# Fitting a nanobody to a helical face of an HPF/RaiA protein

A binder at this site had to cover small, water-shy side chains on a helix while accommodating the hydroxyl and charged groups around them. The target was an HPF/RaiA family ribosome-associated protein from a Candidatus Woesearchaeota archaeon, and the binder was a nanobody. Every structure and binding effect described here was computed, not measured.

Target sequence: MDTIQYVGTDKLSADELTVAKAVCSSYYGKLEREVKKITQLIVHIKPQSKGGNRKRYQVIARLHTPRKIFESDVLEWDLSKAVHTALEDIKKEIQHRCHTDGNKC

Starting nanobody: EVQLVESGGGLVQPGGSLRLSCAASGFSIKDYHFSWVRQAPGKGLEWVSYIDLDGDTTNYADSVKGRFTISRDNSKNTLYLQMNSLRAEDTASYYCARIELYGPPRVVWGQGTLVTVSS

In silico complex, binder last:
Amino acid sequence: MDTIQYVGTDKLSADELTVAKAVCSSYYGKLEREVKKITQLIVHIKPQSKGGNRKRYQVIARLHTPRKIFESDVLEWDLSKAVHTALEDIKKEIQHRCHTDGNKC
Amino acid sequence: EVQLVESGGGLVQPGGSLRLSCAASGFSIKDYHFSWVRQAPGKGLEWVSYIDLDGDTTNYADSVKGRFTISRDNSKNTLYLQMNSLRAEDTASYYCARIELYGPPRVVWGQGTLVTVSS
């Protein structure tokens, strides 16, 4: 089982999937620095066709640690932005909930 | 013309090593992120590795961690994948991919180089 698991990606083009994985790979180290251990990161990507050639992406990210689970849910028209924002929202939640007064999950 | 050309593939025994190269032309690699992606016969694409603009950040699929190393030489406009301790499940066509992390998902793909791991 991979540490980063991608769900719902069968509806993505090869370019979309490759970019989504690159964004996650680029960001993963920033998440690792915020917690003691990541047991799994699950990234669920839901593309939604909205008529014409417009496409919207819902990205649900879930970070599992031994102590806590962090989740984000983002809806954006740009896939790269959706993935990045989902991961950044998790990082901000960790910083807010876990790093107060020197605590680190 | 923007082009990526992979080389260095071939037949190798299990436990062996290969070094793949990806030579870029028509643009400077210094401005782009890259991944290696592979496709086993009859299978879908499997992401292998990622490298940022200057090589400070790299990442790998769990299946290749500790065995594969991505690198770049911006002065030679070339990406590399060092593959050690090769296994039969590493048999695939290997592609380098030029990536932009922001904006529309646009990827420039190389032609691929075949790696066969077989006794």
């Amino acid at each position: 089982m991979d540490t980063i698991q991608y769900v719902g990606t069968d509806k993505l083009s090869a370019d979309e999937l490759t970019v989504a994985k690159a964004v996650c790979s680029s960001y993963y180290g920033k998440l690792e620095r915020e917690v003691k251990k990541i047991t799994q990161l699950i990234v669920h990507i839901k593309p939604q066709s909205k008529g014409g050639n417009r496409k919207r992406y819902q990205v649900i990210a879930r970070l599992h640690t031994p102590r806590k689970i962090f989740e984000s849910d983002v809806l954006e028209w740009d896939l790269s932005k959706a993935v990045h924002t989902a991961l950044e929202d998790i990082k901000k939640e960790i910083q807010h909930r876990c790093h107060t007064d020197g605590n680190k999950c | 013309e923007v082009q990526l050309v992979e080389s260095g593939g071939g037949l190798v025994q299990p436990g062996g090593s290969l070094r793949l190269s990806c030579a870029a032309s028509g643009f400077s690699i210094k401005d782009y992120h890259f991944s290696w992606v592979r496709q086993a016969p009859g299978k879908g694409l499997e992401w292998v590795s990622y490298i940022d603009l200057d090589g400070d950040t790299t990442n790998y699929a769990d299946s290749v961690k500790g065995r594969f190393t991505i690198s770049r030489d911006n002065s030679k406009n070339t990406l590399y994948l060092q593959m050690n301790s090769l296994r039969a499940e590493d048999t695939a066509s290997y592609y380098c991919a030029r990536i932009e992390l922001y904006g529309p998902p646009r990827v420039v793909w190389g032609q691929g180089t075949l790696v066969t791991v077989s006794s």

Residues are numbered sequentially along each chain, without an antibody numbering scheme. Initially, the nanobody's CDR3 loop lay along the target helix from D15 to V23, CDR2 reached target A22, S25 and S26, and framework residues flanked them. All replacements were in the nanobody, and each mutant was built from and compared with the current lead, the best design up to that point.

## 1. V107->T

With V107->T in CDR3, the modelled interface deteriorated sharply. The valine had rested against target D15 and T18, its backbone hydrogen-bonding to D15, but the mutant had no reliable pose. Threonine swaps a methyl for a hydroxyl, so this spot probably preferred a nonpolar surface.

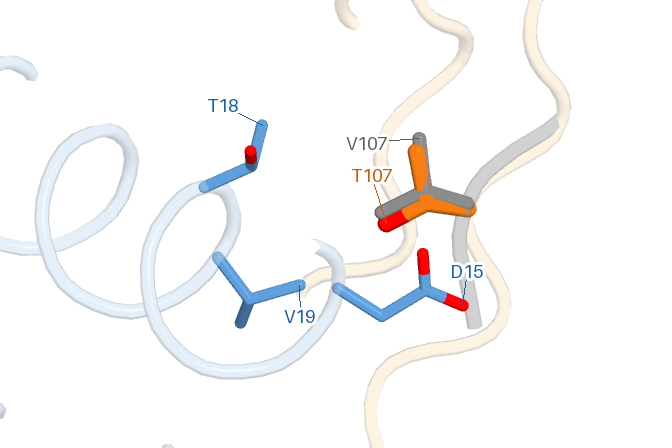
V107->T laid onto the earlier pose near target D15, T18 and V19, with the old side chain gray, the new one orange and target residues blue. Only one of the repeated predictions is pictured each time, with dashes for its possible hydrogen bonds; the discussion ignores those that don't recur across predictions.

## 2. Y102->D and P104->D

Combining Y102->D and P104->D in CDR3 made the modelled interface much worse. The tyrosine had only grazed target S80 and H84, and the proline target D78. No dependable pose remained, perhaps because the added negative charge repelled D78 or the loop lost its shape.

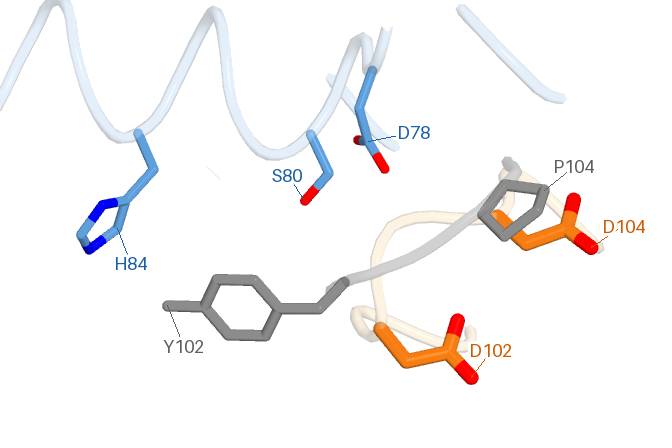
Y102->D and P104->D near target D78, S80 and H84.

## 3. R106->H and V107->K

The CDR3 pair R106->H and V107->K brought a steep deterioration in the modelled interface. The arginine had brushed target D15 and V19, while the valine sat against D15 and T18. Lysine might have paired with D15, yet the mutant could not be placed confidently. Neither replacement could be blamed separately.

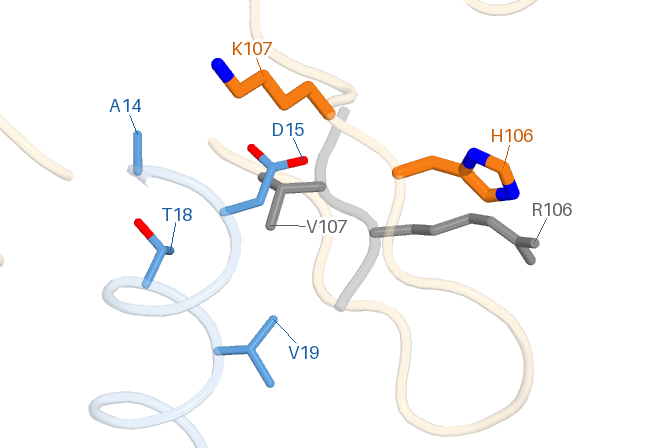
R106->H and V107->K laid onto the earlier pose near target D15, T18 and V19.

## 4. I99->V and L101->A

After I99->V and L101->A, the modelled interface deteriorated greatly. These CDR3 residues had together covered target T18, V19, A22 and V23. Shortening both probably left that largely nonpolar patch underfilled, and no convincing pose emerged.

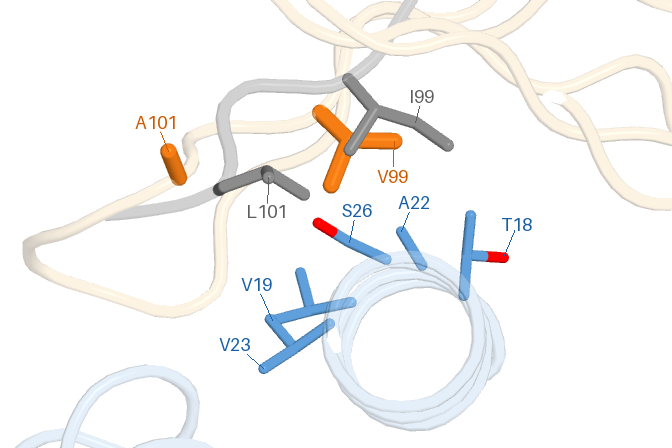
I99->V and L101->A near target T18, V19, A22 and V23.

## 5. L101->N

L101->N alone caused the modelled interface to deteriorate severely. Leucine had lain against target A22 and V23, with a backbone hydrogen bond to S80; with asparagine the pose became uncertain. An amide is costly to bury against hydrocarbon, which offers nothing to replace its bonds to water.

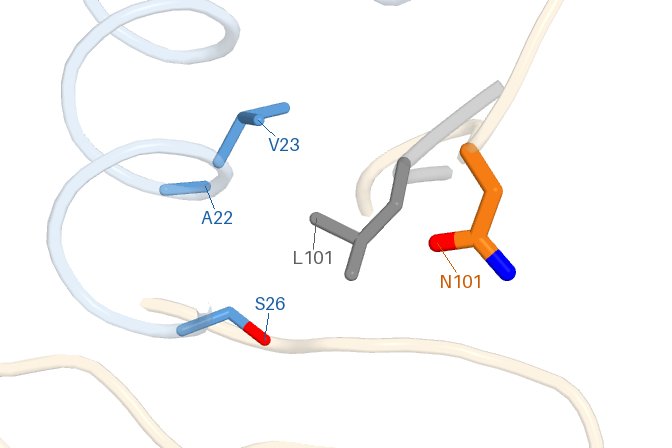
L101->N near target A22, V23 and S26.

## 6. Y50->Q and N59->L

In CDR2, Y50->Q with N59->L left the modelled interface far poorer. The tyrosine had spanned target A22, S25 and S26, and the asparagine had touched S25. The mutant lacked a trustworthy pose, which could reflect losing the broad ring, putting leucine beside a hydroxyl, or both.

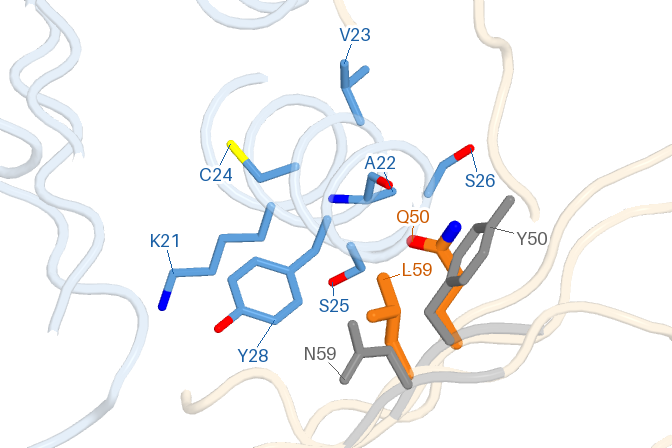
Y50->Q and N59->L laid onto the earlier pose near target A22, S25 and S26.

## 7. Y50->F and Y102->F

The modelled interface deteriorated heavily under Y50->F and Y102->F. Each removed just a hydroxyl, one from the ring over target A22, S25 and S26, the other from the ring near S80 and H84. The earlier contacts did not explain why no reliable pose survived.

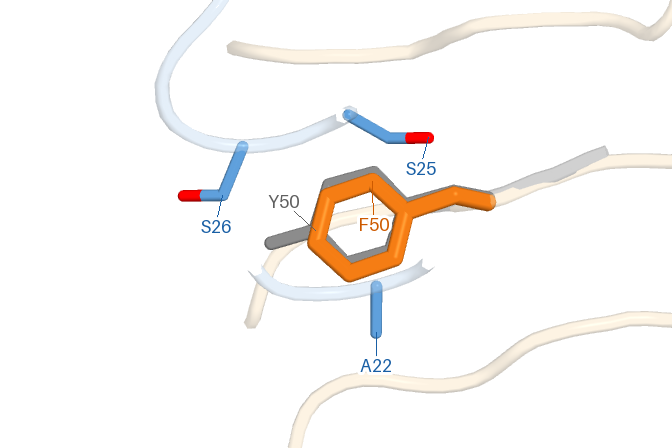
Y50->F near target A22, S25 and S26.

## 8. L101->I

With L101->I, the modelled interface deteriorated. Isoleucine kept the contacts with target A22 and V23 and the backbone bond to S80, but nanobody V107 lost its backbone hydrogen bond to target D15. Branching closer to the main chain may have shifted CDR3, suggesting that shape mattered alongside hydrophobicity.

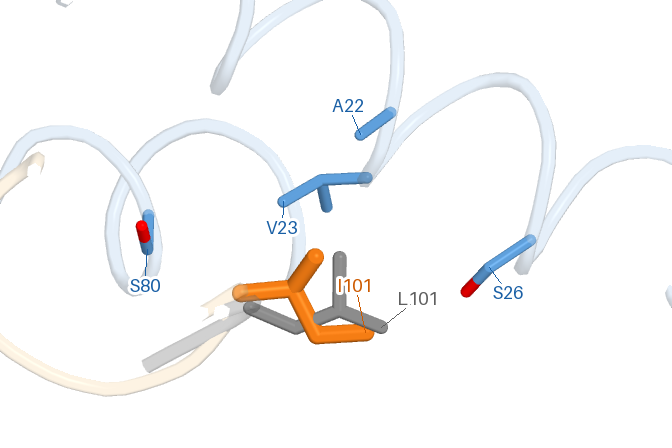
L101->I near target A22, V23, S26 and S80.

## 9. D56->S and N59->S

D56->S and N59->S, both in CDR2, improved the modelled interface. Position 56 had no persistent target contact before or after. At 59, serine hydrogen-bonded to target S25, which asparagine had merely touched. That bond was a plausible cause, although removing the aspartate's charge may also have helped. This mutant became the current lead.

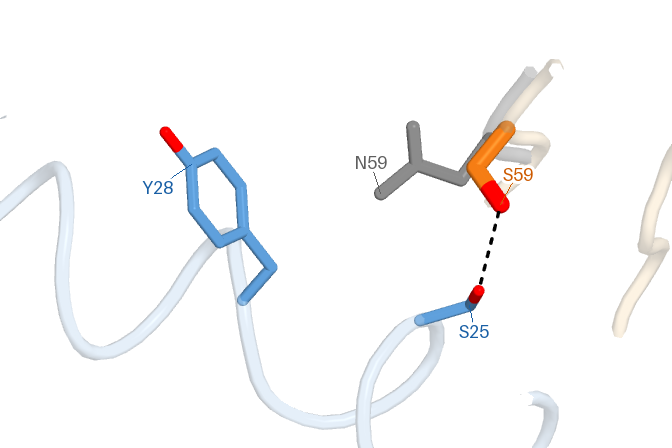
N59->S near target S25 and Y28.

## 10. L101->N

Repeated on the new lead, L101->N again made the modelled interface deteriorate drastically. The leucine's contacts with target A22 and V23 gave way to an uncertain pose. The serines in CDR2 evidently could not offset a polar group on this nonpolar patch.

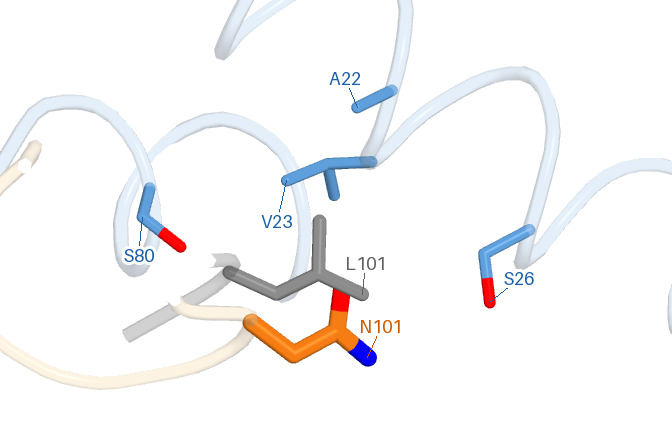
L101->N near target A22, V23, S26 and S80.

## 11. Y50->N and P104->H

Y50->N together with P104->H produced a far weaker modelled interface. Asparagine reached target A22 but not S25 or S26, and histidine lost the proline's light touch on D78. Nanobody S59 lost its bond to target S25, and L101 left target A22 and V23. Nanobody G103 gained a backbone hydrogen bond to target D78 and P105 met target L79, apparently poor compensation for uncovering the helix.

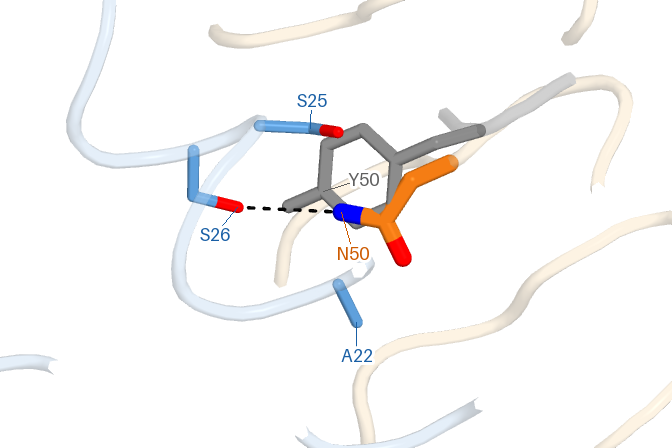
Y50->N near target A22, S25 and S26.

## 12. Y50->F

Y50->F by itself led to a large deterioration in the modelled interface. The ring still covered target A22, S25 and S26, although nanobody I99 lost contact with target V19. The hydroxyl therefore seemed important, but it had shown no hydrogen bond to the target, and the contacts did not account for so large an effect.

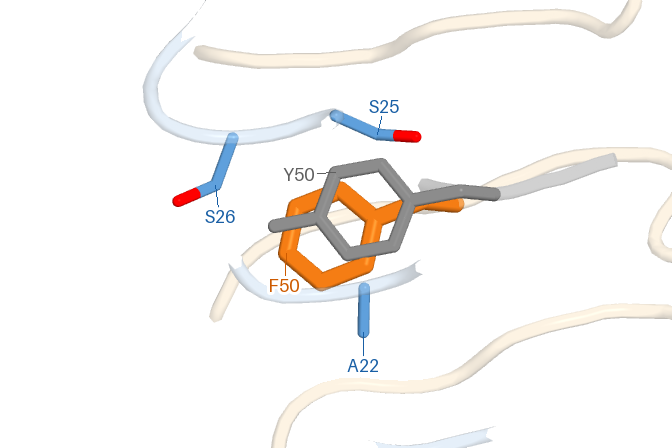
Y50->F near target A22, S25 and S26.

## 13. S59->N and L101->I

When S59->N was paired with L101->I, the modelled interface deteriorated. The hydrogen bond to target S25 reverted to a simple contact, and isoleucine kept target V23 and the bond to S80 but lost A22. Since L101->I had already been unfavorable alone, this mutant did not isolate the value of S59.

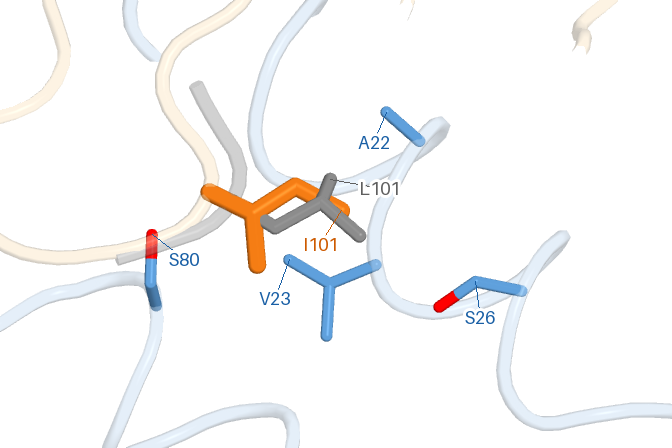
L101->I near target A22, V23, S26 and S80.

## 14. S35->Y

The CDR1 replacement S35->Y made the modelled interface markedly worse. Serine had only just reached target T18, and with tyrosine no credible pose was found. There was probably too little room for a ring beneath the helix.

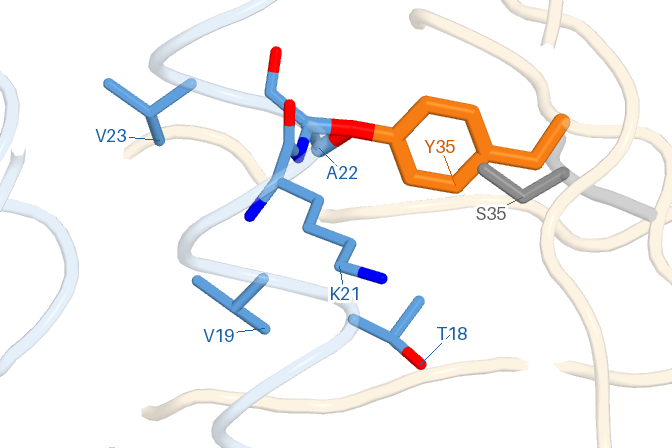
S35->Y near target T18, V19, K21 and A22.

## 15. Y50->N and P104->G

With Y50->N and P104->G, the modelled interface deteriorated by a wide margin. Asparagine again retained only target A22, and glycine made no lasting contact. Nanobody D62, I99 and L101 stopped resting against target D2, T18 and A22, respectively, though nanobody W109 gained packing against target D15. A smaller residue at 50 and a more flexible CDR3 could each have loosened the fit.

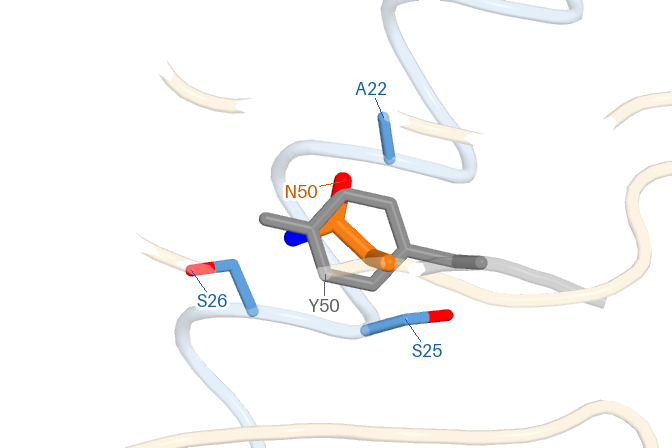
Y50->N near target A22, S25 and S26.

## 16. E100->R

E100->R in CDR3 improved the modelled interface. Arginine, like glutamate, only skimmed target V19, and nanobody L101 lost its backbone bond to target S80, so direct contacts did not explain the gain. Reversing the charge may have suited a site bordered by target D15, E16 and D78, though no salt bridge appeared. The mutant was carried forward as the current lead.

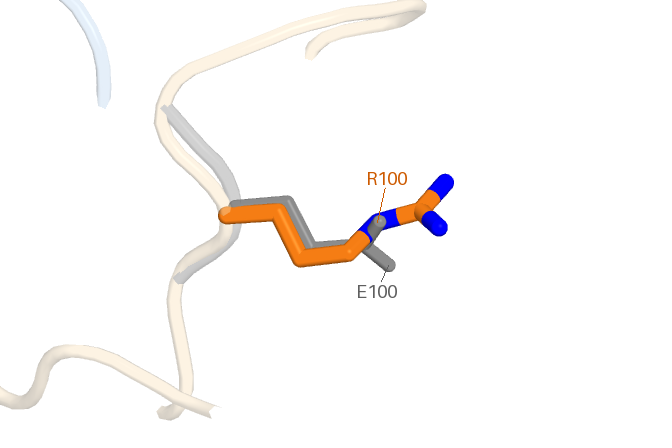
E100->R, with no target residue close enough to be drawn.

## 17. I99->A and Y102->F

Following I99->A and Y102->F, the modelled interface deteriorated sharply, leaving no dependable pose. Isoleucine had bridged target T18, V19 and A22, whereas the tyrosine had only brushed S80. Lost nonpolar bulk at 99 was a likely cause, but a contribution from Y102->F could not be excluded.

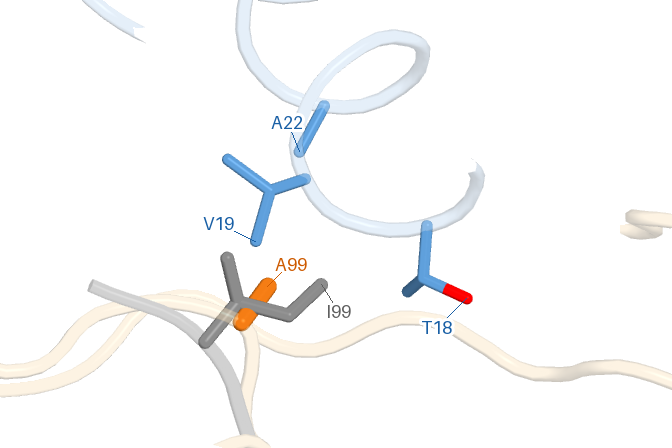
I99->A laid onto the earlier pose near target T18, V19 and A22.

## The final design and what the target asks of a binder

The best design was mutant 16, carrying D56->S, N59->S and E100->R. Its modelled interface was confidently predicted and greatly improved over the start.

Final nanobody: EVQLVESGGGLVQPGGSLRLSCAASGFSIKDYHFSWVRQAPGKGLEWVSYIDLDGSTTSYADSVKGRFTISRDNSKNTLYLQMNSLRAEDTASYYCARIRLYGPPRVVWGQGTLVTVSS

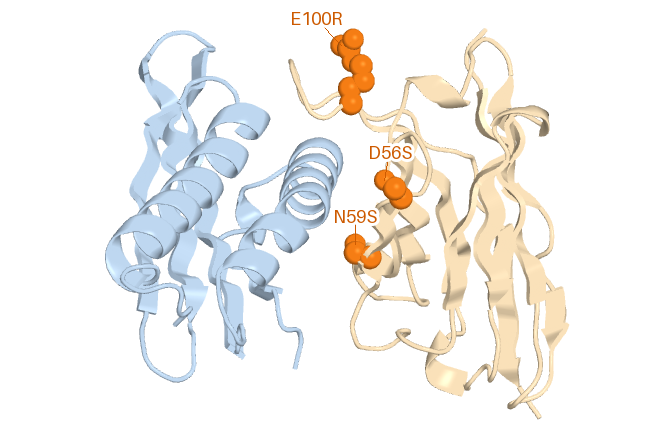
The whole final complex, with the target pale blue, the nanobody pale orange and side chains that differ from the start as orange spheres.

The predictions favored well-fitted nonpolar side chains along the target helix: nanobody I99 over target T18, V19 and A22, leucine specifically at 101 over A22 and V23, and V107 against D15 and T18. In CDR2 they favored tyrosine at 50, hydroxyl included, and serine at 59 facing target S25, though that serine's benefit was never separated from D56->S. Arginine was preferred to glutamate at 100.

Other nanobody contacts were never varied, so their needs remained unknown: W47 with target K21, D62 with D2 and T3, P105 with E16 and V19, and W109 with A14 and D15.

The predictions argued against polar side chains at 101 or 107, a bulky ring at 35 and any tested substitute for Y50. Shrinking I99 or replacing Y102, P104 or R106 was also disfavored, but only in combination with other replacements.